# Nanobody substitutions against tetratricopeptide repeat protein 7A

A tryptophan stood out in the helical site on tetratricopeptide repeat protein 7A, with nonpolar residues, an aspartate and a glutamate nearby. The binder was a 115-residue nanobody (VHH), numbered here sequentially along its chain.

Target sequence: MITRTGRLLVRTGRVHLGEKVLRDAVQAHSTSHEAWSGLGEALQSRGSSQAPDCFLTALELEASCPIRPFTIIPREL

Starting binder: QVQLQESGGGLVQAGGSLRLSCAASGSISSISRHTWYRQAPGKQREWVATMTSLGILVYASSVEGRFTLSRDNAKNTVYLQMNSLKPEDTAVYYCNLYDDYGRYWGQGTQVTVSS

Predicted starting complex, target first:
Amino acid sequence: MITRTGRLLVRTGRVHLGEKVLRDAVQAHSTSHEAWSGLGEALQSRGSSQAPDCFLTALELEASCPIRPFTIIPREL
Amino acid sequence: QVQLQESGGGLVQAGGSLRLSCAASGSISSISRHTWYRQAPGKQREWVATMTSLGILVYASSVEGRFTLSRDNAKNTVYLQMNSLKPEDTAVYYCNLYDDYGRYWGQGTQVTVSS
């Protein structure tokens, strides 16, 4: 739920607020690959060098899950 | 350039403990990611645990509650404390560092857990 709100904020241009929401999401749900993916998107939109870390974390968590949704992977990691 | 040296592997009975060390030499960015992987013979390399650049620690479900990451910043060393070891934890354990300059691997350290 809070991950979707953060992603929407980023997509609609309120990147700093979306990032704050998504940082809170990964703190509360550190094993959620969606939360990490969302934070990666927020960081990527402002050019942060931490964005790849978040995407890699999302991929590792998703690969550990027996039932997982498709995750959109950004360009070559 | 960063170079990584793993140590602390060995032979241990099931239920025992080991602490792996990953010592880094050279300049490391303060925003870096430290990951442990493991590979058993004939299997694909498996993610074990990551210390993210945000300081959040994440673990594979197979090791959650048994393995703990920690860091000694003065020594540029990340540790993997492995408790309640099982024979299925037997593998070569690799340390990986990811930062702005690239991705670096250690040579690996063998962990063997006998039943």

Nothing was measured in a lab: all structures and outcomes were computed. Each candidate was built on and compared with the reference, the best design up to that point.

In the starting model, the binder's CDR2 residues Thr52, Leu54, Ile56 and Val58 gathered around the target's Trp36. Arg33 in CDR1 formed salt bridges with the target's Asp53 and Glu60, and Tyr98 in CDR3 rested against the target's Leu56.

## R33H

Incorporating R33H was predicted to reduce affinity sharply. Besides its salt bridges, the binder's Arg33 had hydrogen-bonded to the target's Thr57 and Asp53 backbone and leaned on Leu56. With histidine, no reliable complex emerged. Shorter and mostly uncharged, it probably could not replace arginine's long, positive side chain.

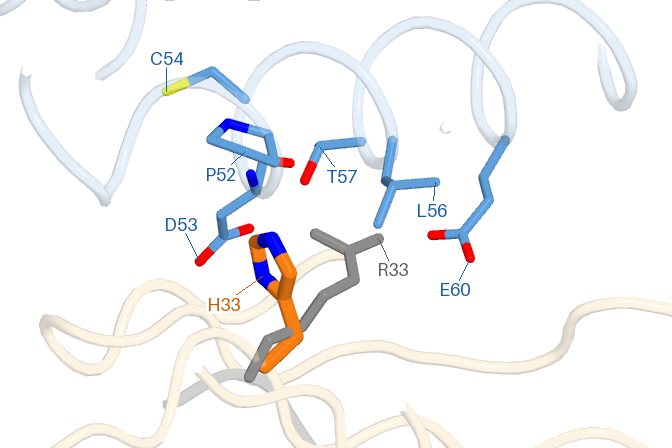
R33H laid onto the reference pose near target Asp53, Thr57 and Glu60, with the old side chain gray, the new one orange and target residues blue. Each close-up shows one of several predicted models, with close polar atoms joined by dashes; some don't hold up in repeat predictions, and the text doesn't count them.

## T52F

T52F was evaluated and was expected to bind far more weakly than the reference. The binder's Thr52 had sat against the target's Trp36, whereas the phenylalanine variant could not be placed with confidence. The ring may have been too bulky for this spot.

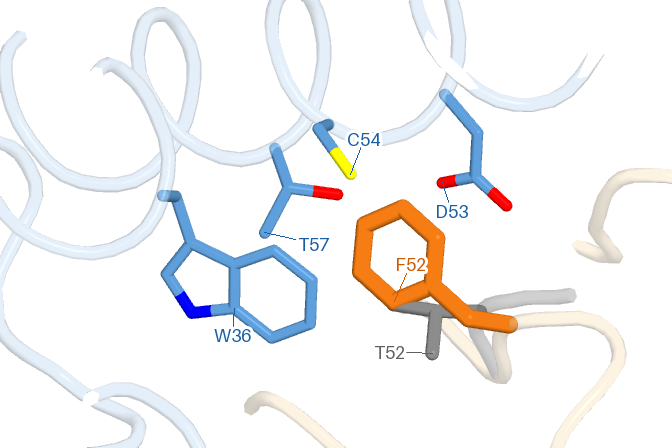
T52F overlaid on the reference pose beside target Trp36, Asp53 and Thr57.

## D100Y

With D100Y, binding was expected to increase relative to the reference. Aspartate and tyrosine at this CDR3 position both only grazed the target's Ser49, so the contacts did not explain the gain. Removing a negative charge near an acidic site may have helped. D100Y was carried forward.

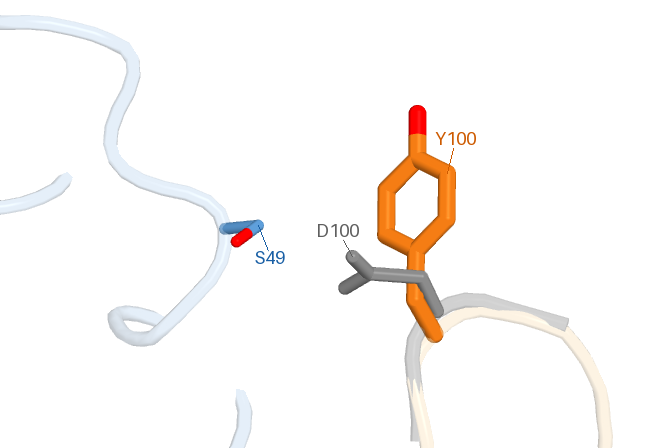
D100Y beside target Ser49.

## V58I

On this prediction, V58I made binding weaker. The binder's Val58 had touched the target's Ser30, Trp36 and Thr57, while isoleucine kept only Trp36. Around the target's Glu60, the binder's Tyr37 lost its packing, though Arg33 regained a salt bridge and Trp47 and Thr50 regained hydrogen bonds, all seen at the start but absent from the reference. The extra carbon apparently fitted poorly among these neighbors.

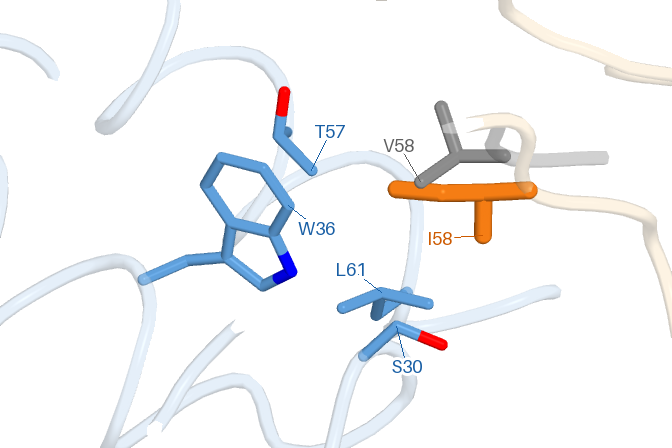
V58I with target Ser30, Trp36, Thr57 and Leu61.

## R33K

The R33K variant was predicted to bind the target far worse. In the reference, the binder's Arg33 paired with the target's Asp53 and hydrogen-bonded to that residue's backbone and to Thr57. Lysine kept the charge but gave no dependable binding mode. Together with the histidine result, this suggested a need for arginine's flat guanidinium group, which can donate several hydrogen bonds at once.

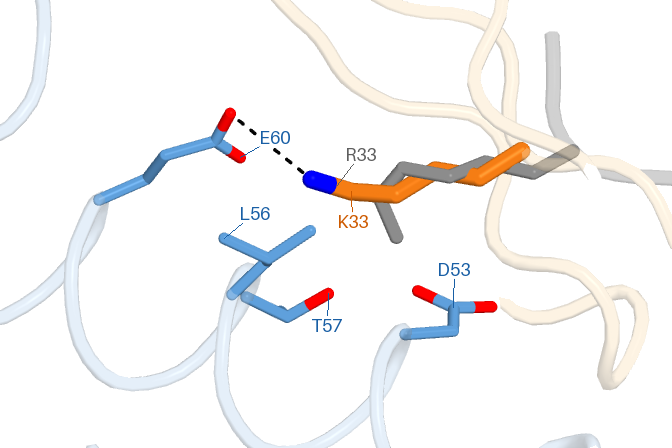
R33K with target Asp53, Leu56, Thr57 and Glu60.

## S53K + Y59F

Incorporating S53K + Y59F was predicted to cause a large drop in affinity. The side chain of the binder's Ser53 had hydrogen-bonded to the target's Gln50 and Asp53. Lysine merely lay against Asp53, keeping the backbone hydrogen bond but forming no salt bridge. Binder position 59 had no lasting target contact with either residue.

The binder's Ile31, Arg33 and Tyr37 also each lost a contact, although the three polar links to the target's Glu60 returned. Losing serine's bonds was a plausible cause, but neither substitution was tested alone.

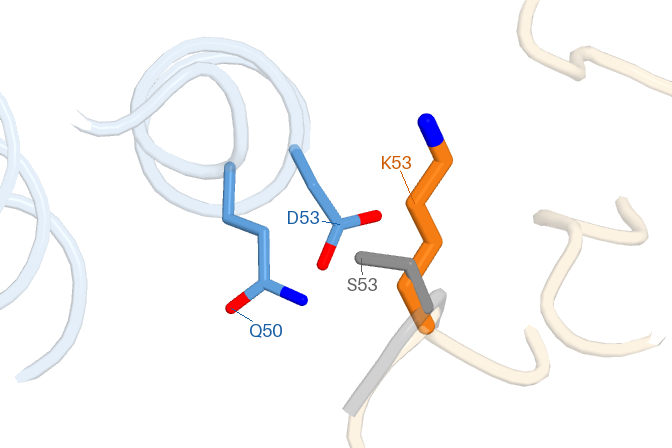
S53K beside target Gln50 and Asp53.

## L54F + I56F

L54F + I56F was evaluated and was expected to bind more strongly than the reference. The binder's Leu54 had reached only the target's Trp36, while Phe54 also met Leu39, Leu43, Gln50, Asp53 and Cys54. At binder position 56, phenylalanine kept isoleucine's contacts with the target's Val26 and Trp36 and added Gln27 and Ser30.

The binder's Arg33, Trp47 and Thr50 recovered their links to the target's Glu60, while Tyr37 and Val58 each lost some packing. The two rings probably covered the surface around the tryptophan more fully, though their separate shares were unknown. Both were carried forward.

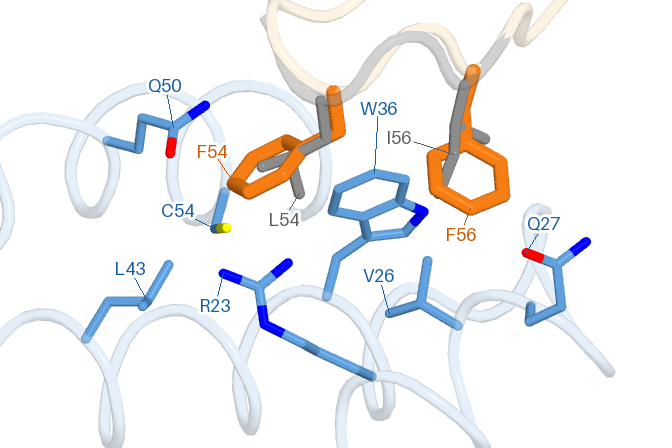
L54F + I56F with target Val26, Gln27, Trp36, Leu43, Gln50 and Cys54.

## F56Y

With F56Y, binding was expected to decrease relative to the reference. Tyrosine touched the same target residues as phenylalanine (Val26, Gln27, Ser30 and Trp36), leaving no lost contact to account for the result. Its hydroxyl may have given up water without finding a hydrogen-bond partner.

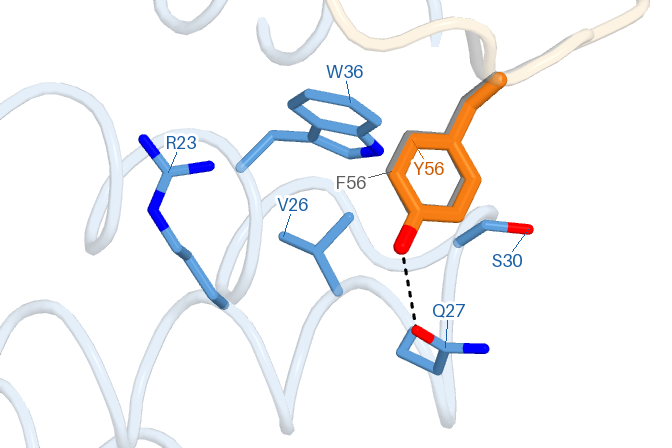
F56Y with target Val26, Gln27, Ser30 and Trp36.

## V58I alongside Phe54 and Phe56

On this prediction, V58I made essentially no difference to binding. The binder's Val58 now only skimmed the target's Ser30, Thr57 and Leu61. Isoleucine settled against Thr57 and Leu61, but the binder's Trp47 lost its own contact with Leu61, perhaps an even trade. Valine was retained. The contrast with the earlier V58I candidate suggested that this position's tolerance depended on its neighbors.

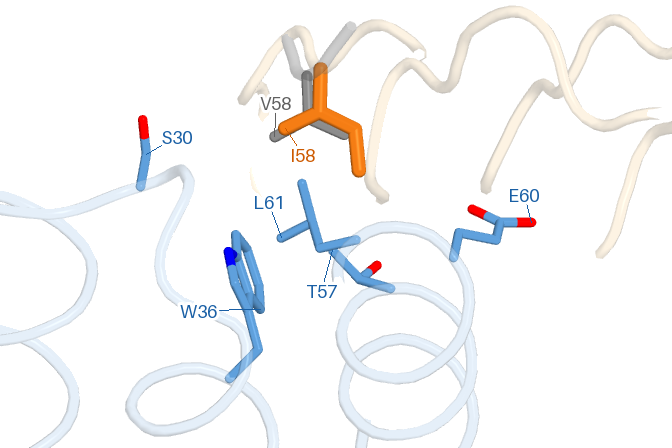
V58I with target Ser30, Trp36, Thr57, Glu60 and Leu61.

## T35D

The T35D variant was predicted to bind the target much worse. The binder's Thr35, in CDR1, had made only glancing contact with the target's Glu60, yet aspartate left no credible complex. A carboxylate so close to the glutamate would probably repel it, showing how a lightly contacting position can still be constrained.

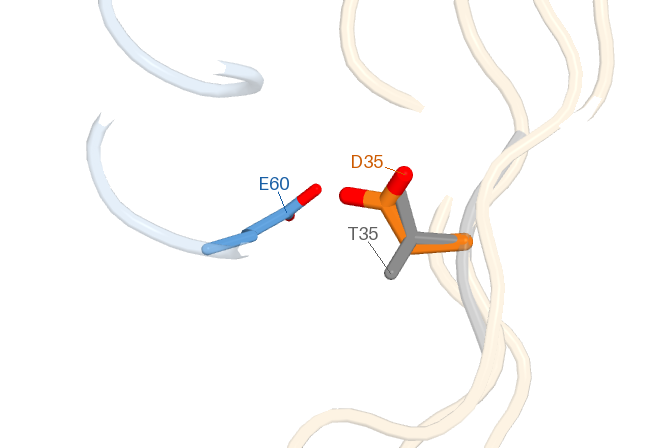
T35D overlaid on the reference pose beside target Glu60.

## T52I

Incorporating T52I was predicted to reduce affinity severely. The binder's Thr52 had rested on the target's Trp36, and with isoleucine the model found no trustworthy arrangement. Isoleucine keeps threonine's branching but swaps the hydroxyl for an ethyl group, so added bulk, lost polarity or both may have been responsible.

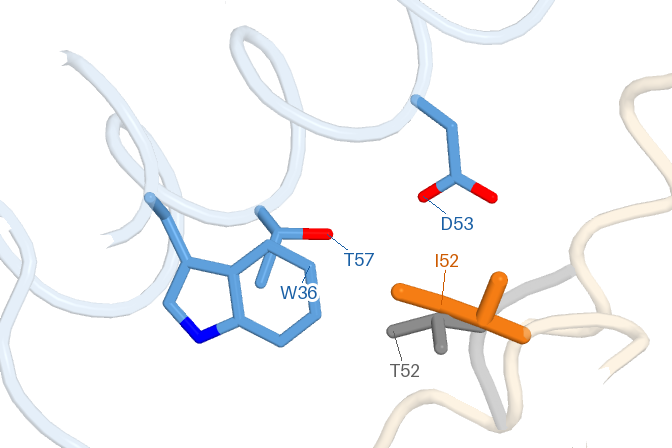
T52I overlaid on the reference pose near target Trp36, Asp53 and Thr57.

## T52F alongside Phe54 and Phe56

T52F was evaluated on this newer reference and was expected to bind far more weakly. As before, replacing the threonine that touched the target's Trp36 left the complex uncertain. The revised CDR2 seemed no better able to accommodate a large nonpolar group here.

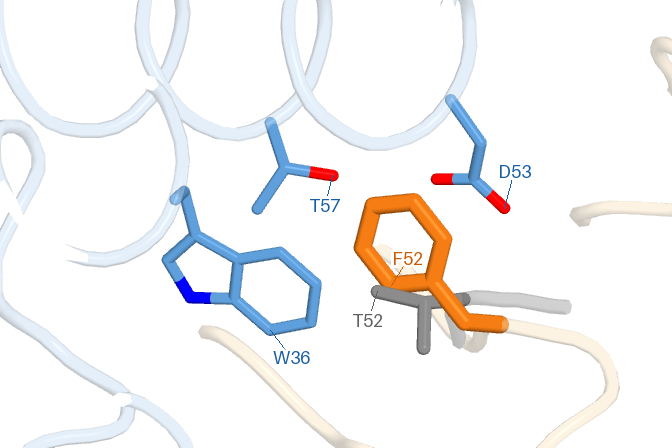
T52F superimposed on the reference pose with target Trp36, Asp53 and Thr57.

## T52S

With T52S, binding was expected to fall steeply relative to the reference. Serine gave up threonine's packing on the target's Trp36 and only brushed that residue, Asp53 and Thr57. The binder's Arg33 also lost its hydrogen bond to the target's Asp53 backbone. A hydroxyl alone was apparently insufficient, perhaps because the smaller side chain left a gap.

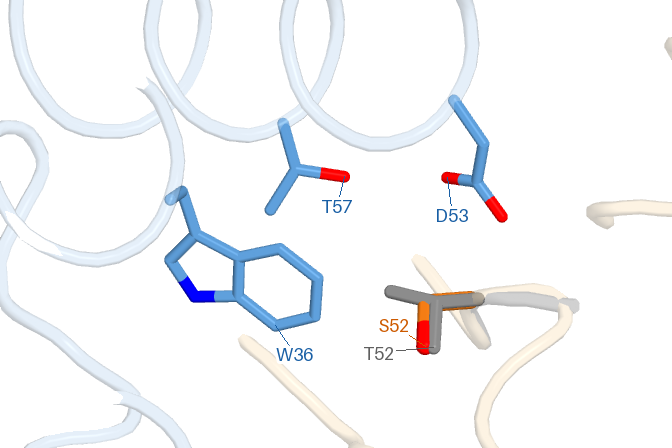
T52S with target Trp36, Asp53 and Thr57.

## F54G

On this prediction, F54G made binding much weaker. The binder's Phe54 had nestled among the target's Trp36, Leu39, Leu43, Gln50, Asp53 and Cys54, and the glycine variant had no convincing docked position. Removing the ring presumably emptied this pocket and may also have loosened the loop.

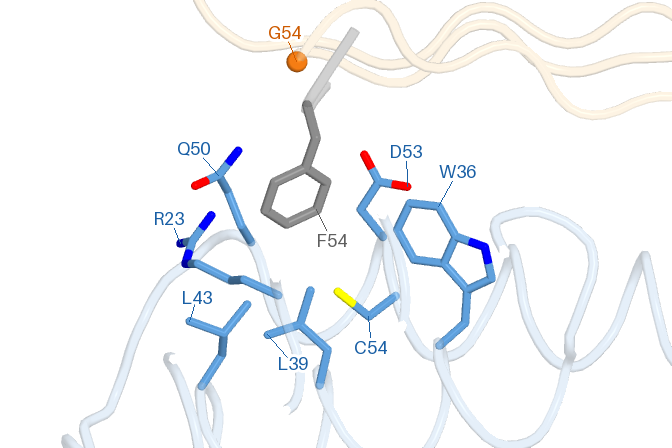
F54G overlaid on the reference pose with target Trp36, Leu39, Leu43, Gln50, Asp53 and Cys54.

## S53L + R103M

The S53L + R103M variant was predicted to bind the target far worse. Leucine lay against the target's Asp53 and kept the backbone hydrogen bond, but could not make serine's side-chain bonds to Gln50 and Asp53. In CDR3, methionine lost arginine's faint contact with the target's Leu56.

The binder's Arg33 and Phe54 stopped packing on the target's Asp53, while Thr52 gained contact with Thr57. The pattern echoed the S53K pair and pointed toward the serine, although R103M could also have contributed.

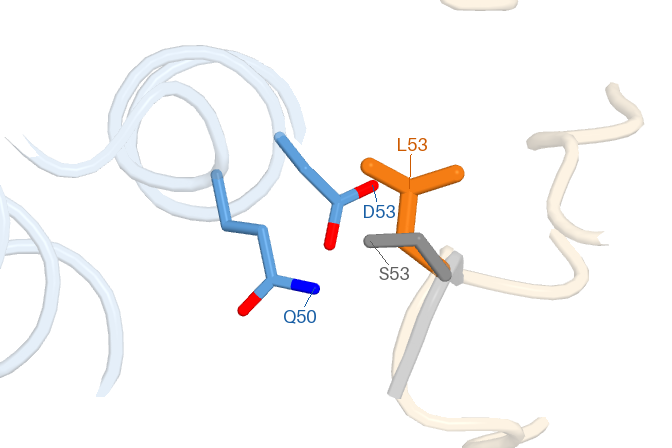
S53L beside target Gln50 and Asp53.

## I31Y

Incorporating I31Y was predicted to leave affinity about unchanged. The binder's Ile31, in CDR1, had packed against the target's Gln50, which tyrosine only just reached. That contact therefore seemed to contribute little. Isoleucine stayed in the reference.

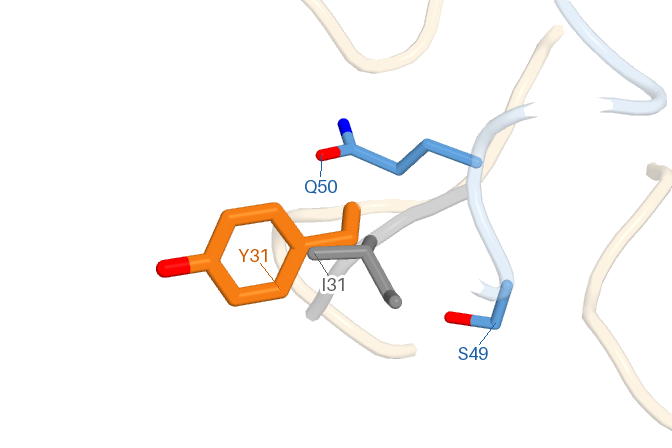
I31Y beside target Ser49 and Gln50.

## T52N

T52N was evaluated and was expected to bind more strongly than the reference. Asparagine exchanged threonine's packing on the target's Trp36 for a hydrogen bond to Thr57. The binder's Thr50 gained packing on the target's Glu60, while Trp47 lost contact with Leu61.

The position appeared to suit a compact polar side chain with enough reach to engage the target. Serine was probably too small, and isoleucine and phenylalanine too bulky or nonpolar. T52N was carried forward.

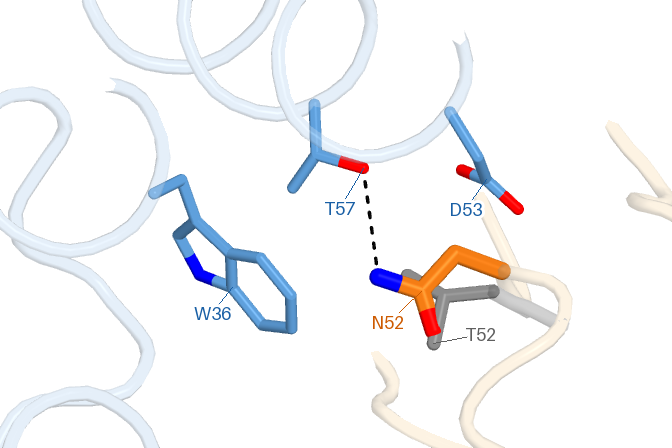
T52N with target Trp36, Asp53 and Thr57.

## F54W

With F54W, binding was expected to decrease greatly relative to the reference. Tryptophan kept all of phenylalanine's partners in this reference and added the target's Arg23 and Leu39. However, the binder's Ile31 lost its packing on the target's Gln50, and Ser53 lost its hydrogen bond to the same residue. The larger ring may have overfilled the pocket and displaced its neighbors, so a wider footprint did not mean a better fit.

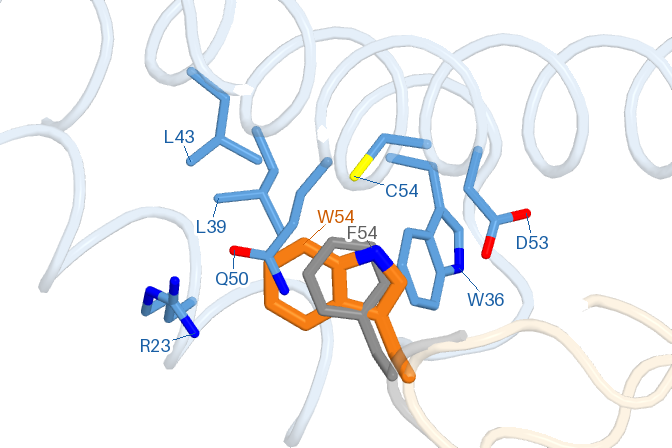
F54W with target Arg23, Trp36, Leu39, Leu43, Gln50, Asp53 and Cys54.

## N52R + F56G

On this prediction, N52R + F56G made binding far weaker. The binder's Asn52 had hydrogen-bonded to the target's Thr57, and Phe56 had covered Val26, Gln27, Ser30 and Trp36. No reliable complex remained after both were replaced. Arginine may have crowded its position and glycine may have left that surface bare, but the effects could not be separated.

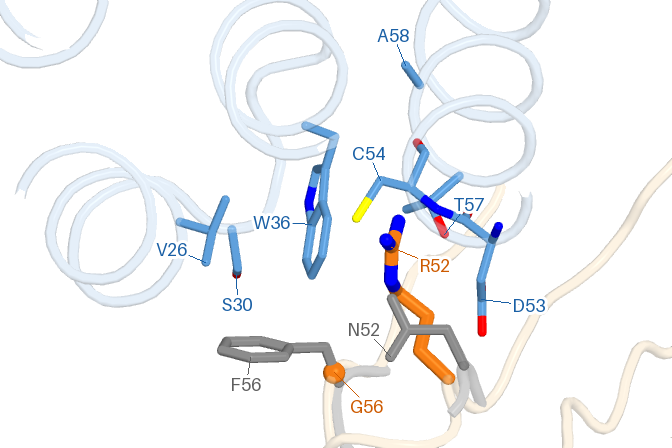
N52R + F56G overlaid on the reference pose with target Val26, Ser30, Trp36, Asp53 and Thr57.

## The resulting design

The best design carried T52N + L54F + I56F + D100Y. It was predicted to bind far better than the starting nanobody, with a confidently modelled interface.

Final binder: QVQLQESGGGLVQAGGSLRLSCAASGSISSISRHTWYRQAPGKQREWVATMNSFGFLVYASSVEGRFTLSRDNAKNTVYLQMNSLKPEDTAVYYCNLYDYYGRYWGQGTQVTVSS

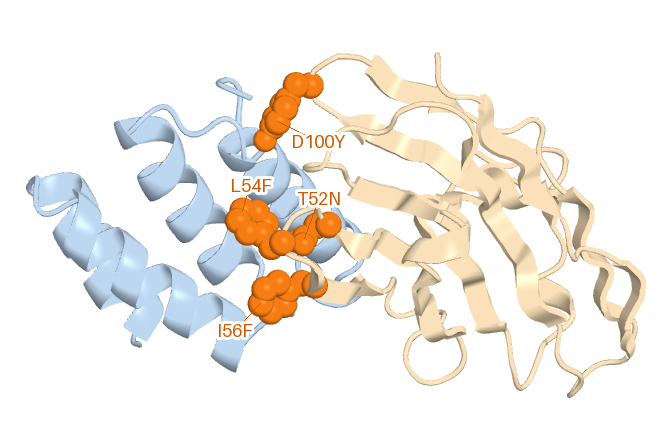
The whole final complex, with the target pale blue, the binder pale orange and side chains that differ from the start shown as orange spheres.

## What this target wants from a binder

The predictions favored two phenylalanines around the target's Trp36. At binder position 54, the ring also reached toward the target's Leu43 and Cys54, and both glycine and tryptophan fared far worse. At position 56, it covered the target's Val26, Gln27 and Ser30 and did better without a hydroxyl.

They also favored precisely sized polar groups along the target's Gln50 to Glu60 stretch. The binder needed arginine at position 33, bridging the target's Asp53 and Glu60, and did best with asparagine at position 52, bonding to Thr57. Serine at position 53 bonded to the target's Gln50 and Asp53 and looked worth keeping, though it was only replaced in pairs. The binder's Trp47 and Thr50 supplied further hydrogen bonds to the target's Glu60.

Elsewhere on the binder, tyrosine was preferred to aspartate at position 100, position 31 tolerated tyrosine, and isoleucine offered no advantage over valine at position 58. The predictions argued against an acid at binder position 35 near the target's Glu60, histidine or lysine in place of Arg33, bulky or undersized residues at position 52, and any ring larger than phenylalanine's at position 54.